The site on this DUF3263 domain-containing protein from Microbacterium posed a mixed chemical problem. Arginines lay scattered among aromatic rings, small hydrophobic patches and an exposed glutamate, so a binder had to cover greasy surface while accommodating charges of both signs.

The target sequence: MSAGRCRIEIVTPEDLLAFEARWAGHSPAKGAAIRRELHIGEARYYQLLHRAASTGDGVRADPITARRVREKLQAAQEWRTRRAMPRAAASPT

The starting design, a three-helix minibinder of 84 residues: MKERERKREEKKRELRKIEKEFIELWKELDENGEIEYSLRELLEGRANVFLLIVDDLDDDDREEIEKLYDELEEIFEEIVEKYR

A model of the two together, with the target as the first chain:
């Protein structure tokens, strides 16, 4: 029976969403807490948070936080797209 | 007065620091053969944190930090393209 497997990797979708619910936004203090409590870097945290908010396990664990994260991701993608586009406003002068 | 400039420079430092971490993460995922499955999550997560940093600023400071973001985005894309 393989149900006794603990201590393998503790950074789960539930852990990520619970952390984000406690530490909204971004700050140097959040970065320090990520390293201290989750034992990963900030870039890895945000990459995995994306995954957690978009998977069934994460959504079932914390649907409110997962939705909030997905809304922020959508806004960020729209912002990134607007800035990255080779717009007519960016060209001719 | 000086407090606004100090906050702006702190955000520049944060943006450069997190960008370095994303470049290192990209390299790690590429070396481990995980980049094909994780690139979207990396790029969108990166945009997420960058917007959080930018949105924490007053409008007066935002434009300067967004220019830095544009520079970092250009560098990041060159790195990704060169190593593909």
């Amino acid at each position: 029976m393989s149900a006794g497997r603990c201590r393998i990797e503790i950074v789960t979708p539930e852990d990520l969403l619970a952390f984000e619910a406690r530490w909204a936004g971004h700050s140097p203090a959040k970065g320090a807490a990520i390293r201290r409590e989750l034992h990963i870097g900030e870039a890895r945290y945000y990459q995995l948070l994306h995954r957690a908010a978009s998977t069934g396990d994460g959504v079932r664990a914390d649907p409110i936080t997962a939705r909030r994260v997905r809304e922020k991701l959508q806004a960020a993608q729209e912002w990134r797209t607007r800035r990255a586009m080779p717009r007519a406003a960016a060209s001719p002068t | 007065m000086k407090e606004r400039e100090r906050k702006r420079e702190e955000k520049k430092r944060e943006l450069r620091k997190i960008e370095k971490e994303f470049i290192e993460l990209w390299k790690e995922l590429d070396e481990n053969g995980e980049i094909e499955y994780s690139l979207r999550e990396l790029l969108e997560g990166r945009a997420n944190v960058f917007l959080l940093i930018v949105d924490d600023l007053d409008d007066d400071d935002r434009e300067e930090i967004e220019k830095l973001y544009d520079e970092l985005e250009e560098i990041f894309e060159e790195i990704v393209e060169k190593y593909r």

All structures and outcomes here were computed, and none was confirmed by experiment.

## Mutant 1: positions 25, 41 and 47

The binder's first replacements were L to I at position 25, E to R at 41 and A to M at 47. L25 had rested on the target's A43 and R44, E41 had paired with its R51, and A47 had faced its A76 and R80. This set was predicted to fall far short of the starting design, which remained the current lead. No reliable complex emerged. Repulsion between arginines or crowding by methionine may have contributed.

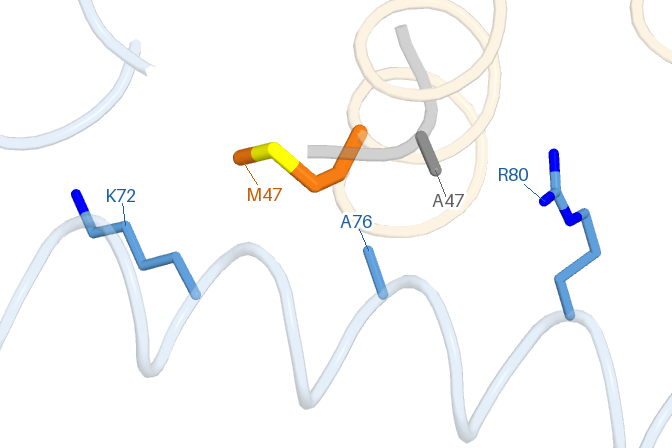
A to M at 47 near target K72, A76 and R80, with the old side chain gray, the new one orange and the target's residues blue. Only one of the repeated predictions is pictured each time, with dashes for its possible hydrogen bonds; only those that persist from model to model count as bonds in the text.

## Mutant 2: positions 21, 37 and 45

Next came E to Q at position 21, Y to D at 37 and G to V at 45. E21 had paired with target R35 and hydrogen-bonded to the backbone of target E42 and A43, close to E42's negative charge. Y37 had no lasting contact, and G45 only grazed the target. All told, the mutant was predicted to bind more strongly, and it became the current lead.

Q21 gave up the salt bridge but kept the backbone bonds and added a hydrogen bond to target E42. V45 settled against target Y46, Q47 and H50. Relieving repulsion and filling a gap probably helped, though neither was tested alone.

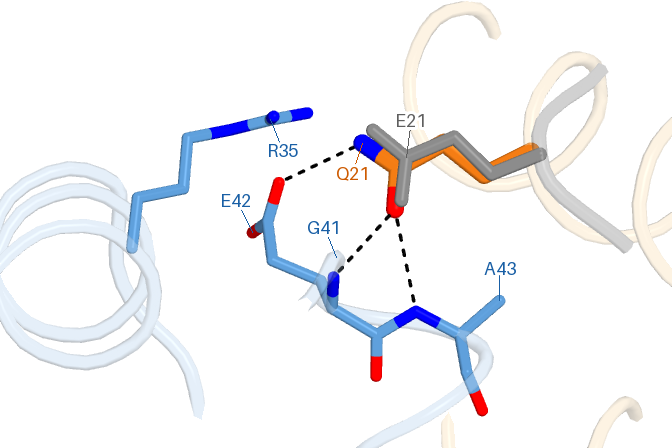
E to Q at 21, with target R35, G41, E42 and A43.

## Mutant 3: positions 17, 44 and 50

This mutant combined K to L at position 17, E to Q at 44 and F to L at 50, whose partners in the current lead were target E42, Q77 and W79, respectively. Carrying these, the binder was expected to attach less firmly. L17 and L50 lost touch with the target, and Q44 met Q77 without the former hydrogen bond. Any of these losses could have mattered.

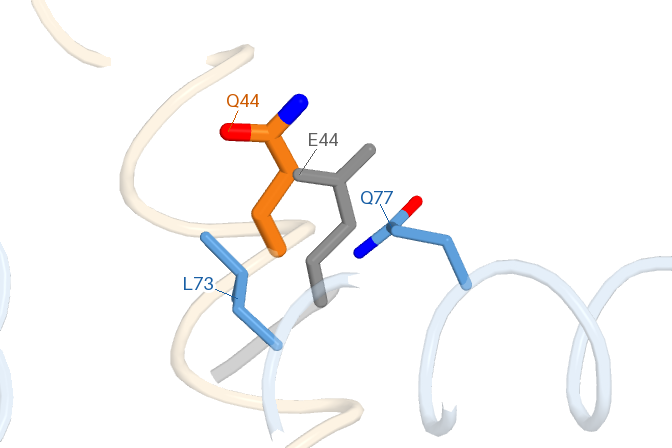
E to Q at 44, with target L73 and Q77.

## Mutant 4: positions 45, 52 and 53

The replacements were V to A at position 45, L to F at 52 and I to M at 53. V45 had covered target Y46, Q47 and H50, L52 its G25, Y46 and K72, and I53 its H26. The mutant was modelled as a weaker binder than the current lead. F52 and M53 kept the old partners, but A45 reached only target Y46, suggesting that alanine was too small.

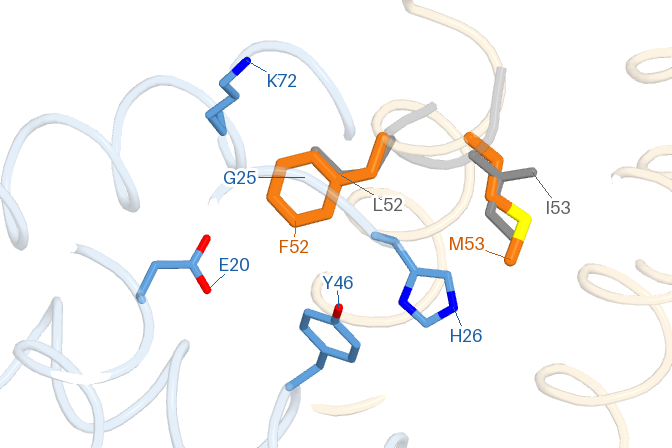
L to F at 52 and I to M at 53, with target G25, H26, Y46 and K72.

## Mutant 5: positions 18, 22 and 25

Under evaluation were I to V at position 18, F to R at 22 and L to A at 25, all of which had touched target A43. The result was a far looser predicted binder, with no dependable placement. Shrinking two side chains and charging a third probably dismantled the hydrophobic cover over that alanine.

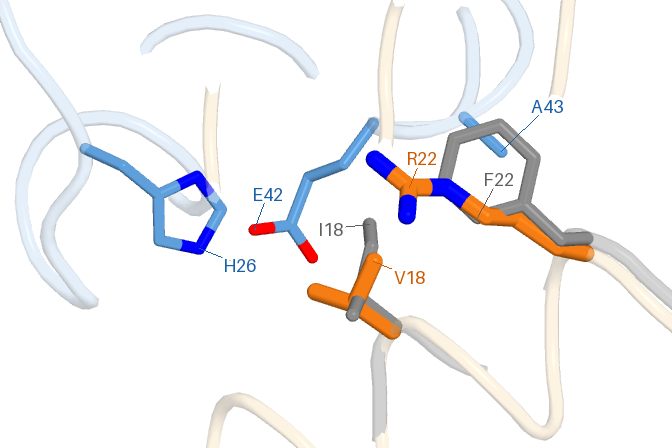
I to V at 18 and F to R at 22, laid onto the earlier pose near target H26, E42 and A43.

## Mutant 6: positions 17, 41 and 73

K to H at position 17, E to Q at 41 and E to D at 73 changed residues that had formed salt bridges with target E42, R51 and R83, respectively. In the prediction, this set greatly underperformed the current lead. The binder shifted, bringing H17 to target R83 and M85 and leaving Q41 and D73 without stable partners. The charge pairs may have helped set its orientation.

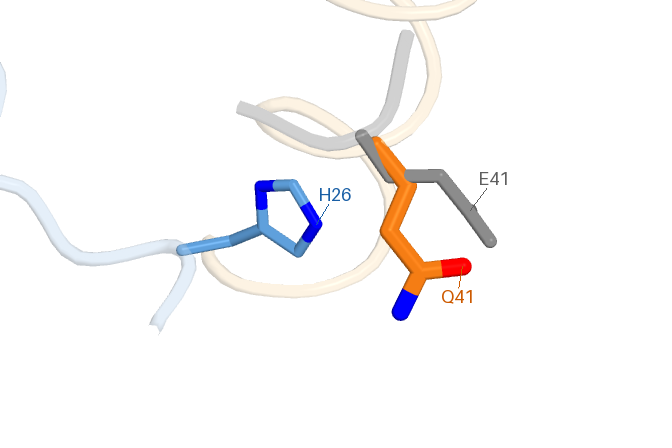
E to Q at 41 with target H26, the old binder laid onto the new pose.

## Mutant 7: positions 49, 66 and 70

This mutant carried V to F at position 49, E to L at 66 and D to Y at 70. V49 had touched target Y46, and both acids had paired with target R83. Overall, its computed binding was much weaker. F49 reached target H26, E42 and Y46, L66 met its W79, and Y70 lay against its R83. The added packing apparently could not replace the salt bridges, or the larger ring at 49 fitted poorly.

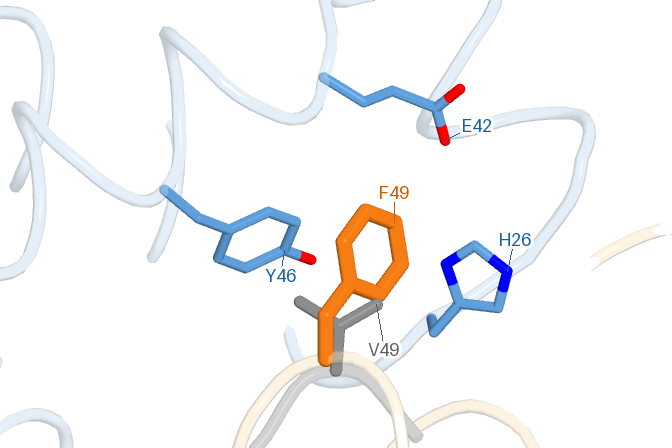
V to F at 49, with target H26, E42 and Y46.

## Mutant 8: positions 21, 25 and 52

Here the replacements were Q to W at position 21, L to Q at 25 and L to Y at 52. Q21 had bonded to target E42 and A43, L25 had covered its A43, R44 and Q47, and L52 its G25, Y46 and K72. With these, the binder was expected to hold far less firmly.

Q25 and Y52 gained hydrogen bonds to target Q47 and E20, respectively. However, W21 made none of glutamine's bonds, and binder K17 lost its salt bridge. Disruption around target E42 plausibly outweighed the gains.

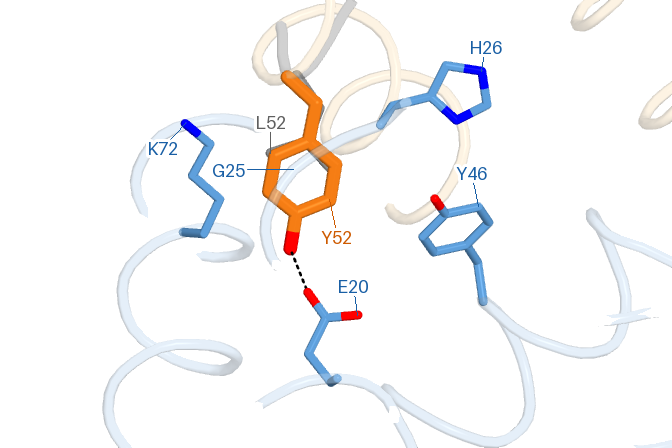
L to Y at 52, with target E20, G25, H26, Y46 and K72.

## Mutant 9: positions 43, 50 and 51

L to S at position 43 accompanied F to I at 50 and L to M at 51. L43 had leaned on target R80, F50 on its W79, and L51 on its A76 and W79. This was a much weaker predicted binder than the current lead. It sat differently, with M51 on target Y46, S43 brushing its H26 and I50 disengaged. The original hydrophobic trio may have anchored the second helix.

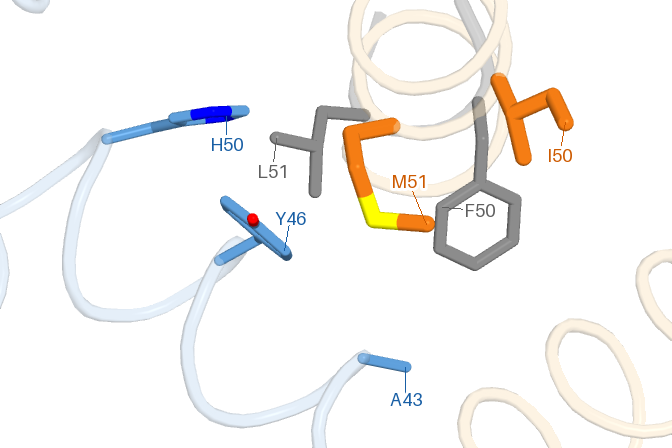
L to M at 51 and F to I at 50 with target A43, Y46 and H50, the old binder laid onto the new pose.

## Mutant 10: positions 29, 49 and 52

This mutant tested L to F at position 29, V to L at 49 and L to F at 52. L29 had skimmed target Q47, while V49 and L52 shared its Y46. Modelled binding came out far looser. The binder moved, L49 and F52 made only glancing contact, and binder I18 and L25 left target A43. Extra bulk around target Y46 may have dislodged it.

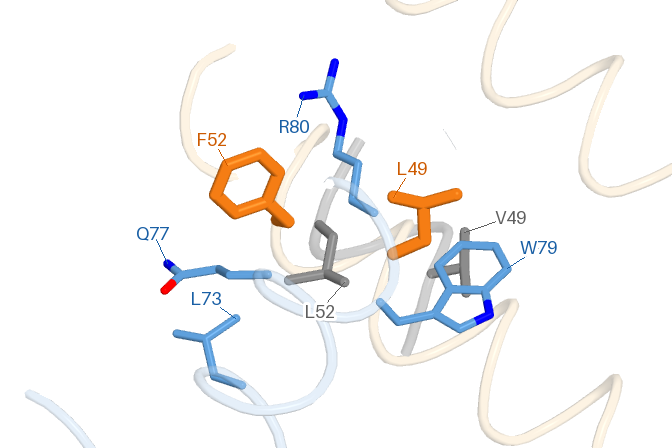
L to F at 52 and V to L at 49 with target L73, Q77, W79 and R80, the old binder laid onto the new pose.

## Mutant 11: positions 14, 45 and 66

E to T at position 14 joined V to E at 45 and E to H at 66. E14 had hydrogen-bonded to target H26, V45 had nestled among its Y46, Q47 and H50, and E66 had paired with its R83. The prediction put this set far behind the current lead, without a convincing complex. Burying a charge at 45 was one likely cost.

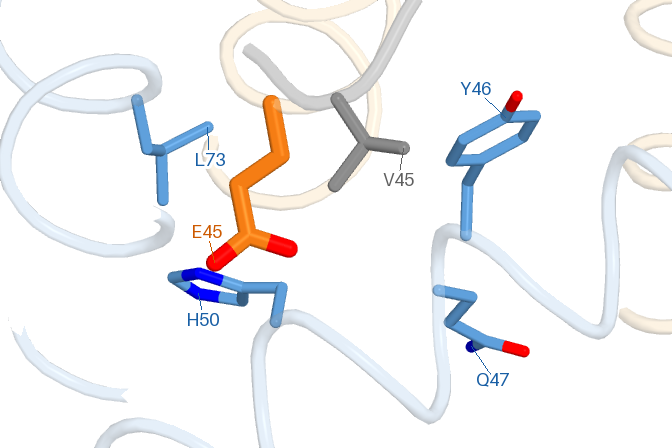
V to E at 45, laid onto the earlier pose near target Y46, Q47, H50 and L73.

## Mutant 12: positions 34, 44 and 83

The replacements were E to D at position 34, E to N at 44 and Y to H at 83. Only E44 had consistently touched the target, at Q77. Taken together, they gave stronger predicted binding, and this mutant became the current lead.

N44 still lay against target Q77 but now hydrogen-bonded to its R80. The shorter amide may have fitted better there, although the other two replacements could have acted indirectly.

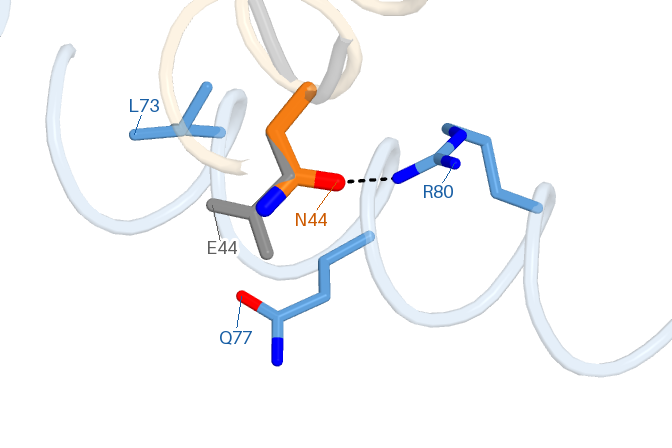
E to N at 44, with target L73, Q77 and R80.

## Mutant 13: positions 43, 44 and 55

Next were L to K at position 43, N to E at 44 and D to A at 55. L43 and N44 had both met target R80, while D55 had no regular partner. So altered, the binder was expected to attach much less firmly, and its placement was uncertain. Glutamate at 44 had been tolerated earlier, making lysine beside the target's arginine the likelier problem.

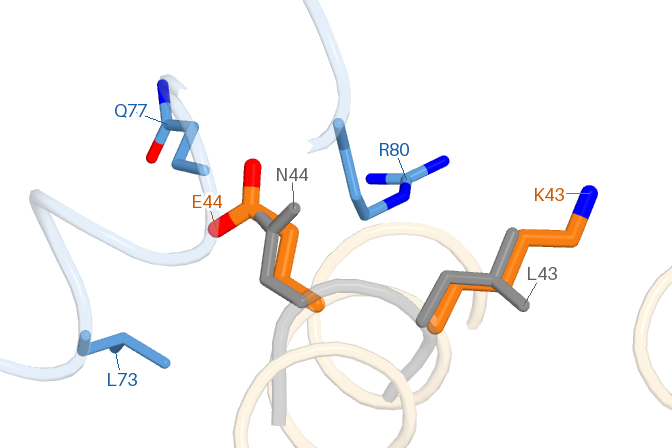
N to E at 44 and L to K at 43, laid onto the earlier pose near target L73, Q77 and R80.

## Mutant 14: positions 19, 48 and 73

This mutant combined E to M at position 19, N to F at 48 and E to L at 73. N48 had touched target K72, L73 and A76, and neither glutamate had a persistent contact in the current lead. Predicted binding was about the same, and the replacements were not kept. F48 exchanged target A76 for Y46, perhaps an even trade.

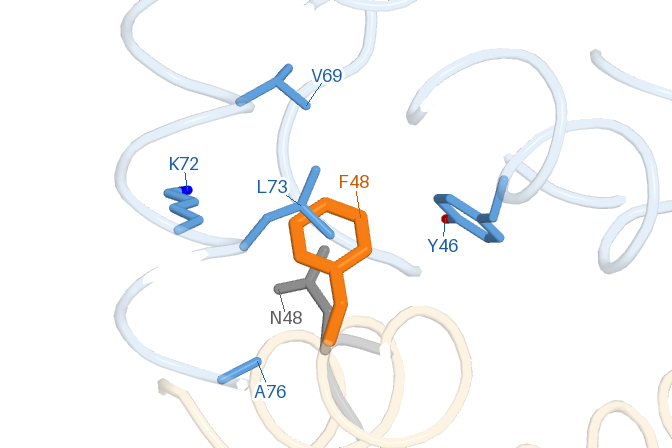
N to F at 48, with target Y46, K72, L73 and A76.

## Mutant 15: positions 43, 44 and 48

Under test were L to K at position 43, N to E at 44 and N to F at 48, which had lined the target's helix from K72 to R80. The resulting binder was computed to be far looser, with no trustworthy arrangement. The first two replacements also appeared in mutant 13, pointing to that pair more than to the phenylalanine.

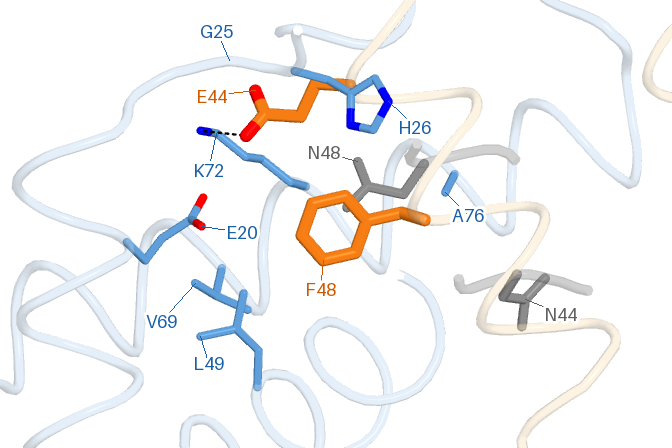
N to F at 48 and N to E at 44, with target G25, H26, K72 and A76.

## Mutant 16: positions 25, 41 and 62

L to F at position 25 came with E to Y at 41 and R to H at 62. L25 had covered target A43, R44 and Q47, E41 had paired with its R51, and R62 had grazed its W79. This set trailed the current lead badly in the prediction and found no clear placement. Crowding at 25 and removal of the acid at 41 were both plausible causes.

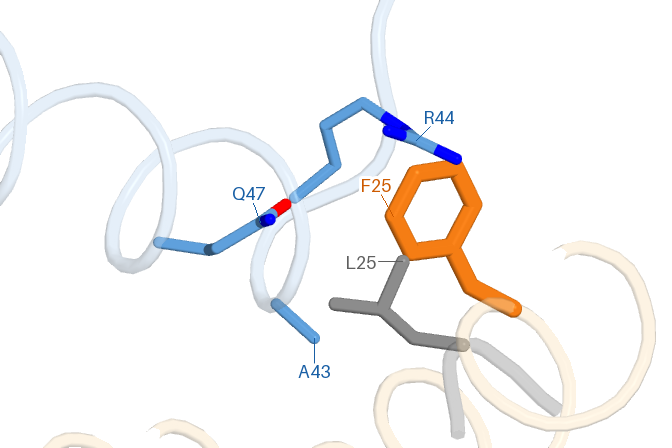
L to F at 25, laid onto the earlier pose near target A43, R44 and Q47.

## Mutant 17: positions 25, 50 and 70

The replacements were L to M at position 25, F to G at 50 and D to S at 70, whose partners had included target A43, W79 and R83, respectively. Altogether, modelled binding was much weaker, and the complex was poorly defined. Glycine removed an aromatic ring and may have loosened the helix, while serine could not supply a salt bridge.

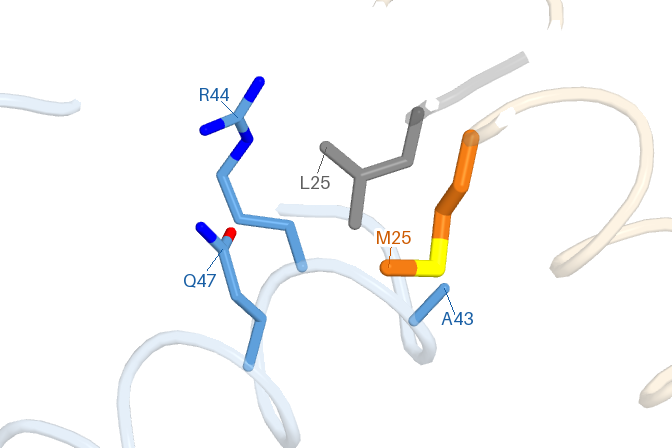
L to M at 25, laid onto the earlier pose near target A43, R44 and Q47.

## Mutant 18: positions 43, 45 and 69

This mutant carried L to Y at position 43, V to F at 45 and Y to F at 69. L43 had touched target R80, V45 its Y46, Q47 and H50, and Y69 its W79. The binder was expected to attach far less firmly and could not be placed reliably. Phenylalanine may have overfilled the space that suited valine.

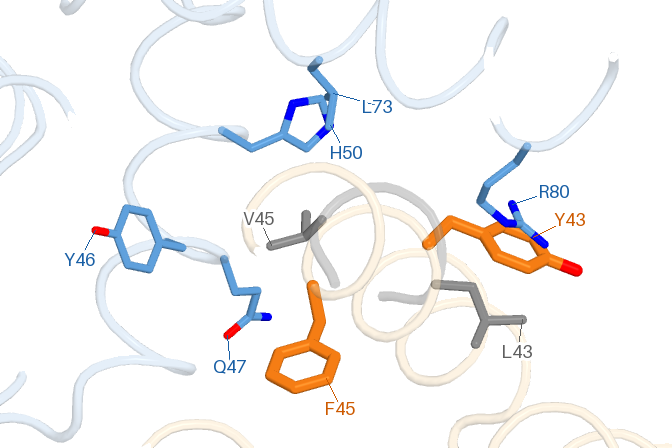
L to Y at 43 and V to F at 45, laid onto the earlier pose near target Y46, Q47, H50 and R80.

## What the target wanted

The best predicted binder was mutant 12. It carried E to Q at position 21, Y to D at 37 and G to V at 45 from mutant 2, plus E to D at 34, E to N at 44 and Y to H at 83.

Its sequence: MKERERKREEKKRELRKIEKQFIELWKELDENGDIEDSLRELLNVRANVFLLIVDDLDDDDREEIEKLYDELEEIFEEIVEKHR

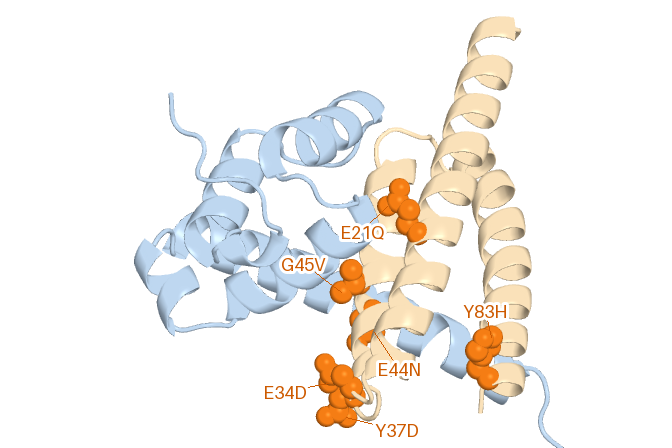
The whole final complex, with the target pale blue, the binder pale orange and side chains that differ from the start as orange spheres.

Because replacements came in threes, preferences at single positions remained inferences. On the binder's first helix, the predictions favored hydrophobic I18, F22 and L25 around target A43, with a neutral amide at 21 and a lysine at 17 engaging target E42.

On the second helix, they favored medium-sized aliphatic side chains, V45, V49 and L52, around target Y46. Binder F50 and L51 covered target W79, while leucine at 43 and a short amide at 44 met its R80. Position 48 appeared more tolerant. Acids completed the interface, with binder E41 facing target R51, and E66 and D70 on the third helix facing its R83.

The predictions disfavored mutants that removed those salt bridges, stripped hydrophobic cover from target A43 or W79, put positive charge at binder position 41 or 43, or enlarged 49 or 52. At 45, they favored valine over the smaller, bulkier and charged alternatives tried.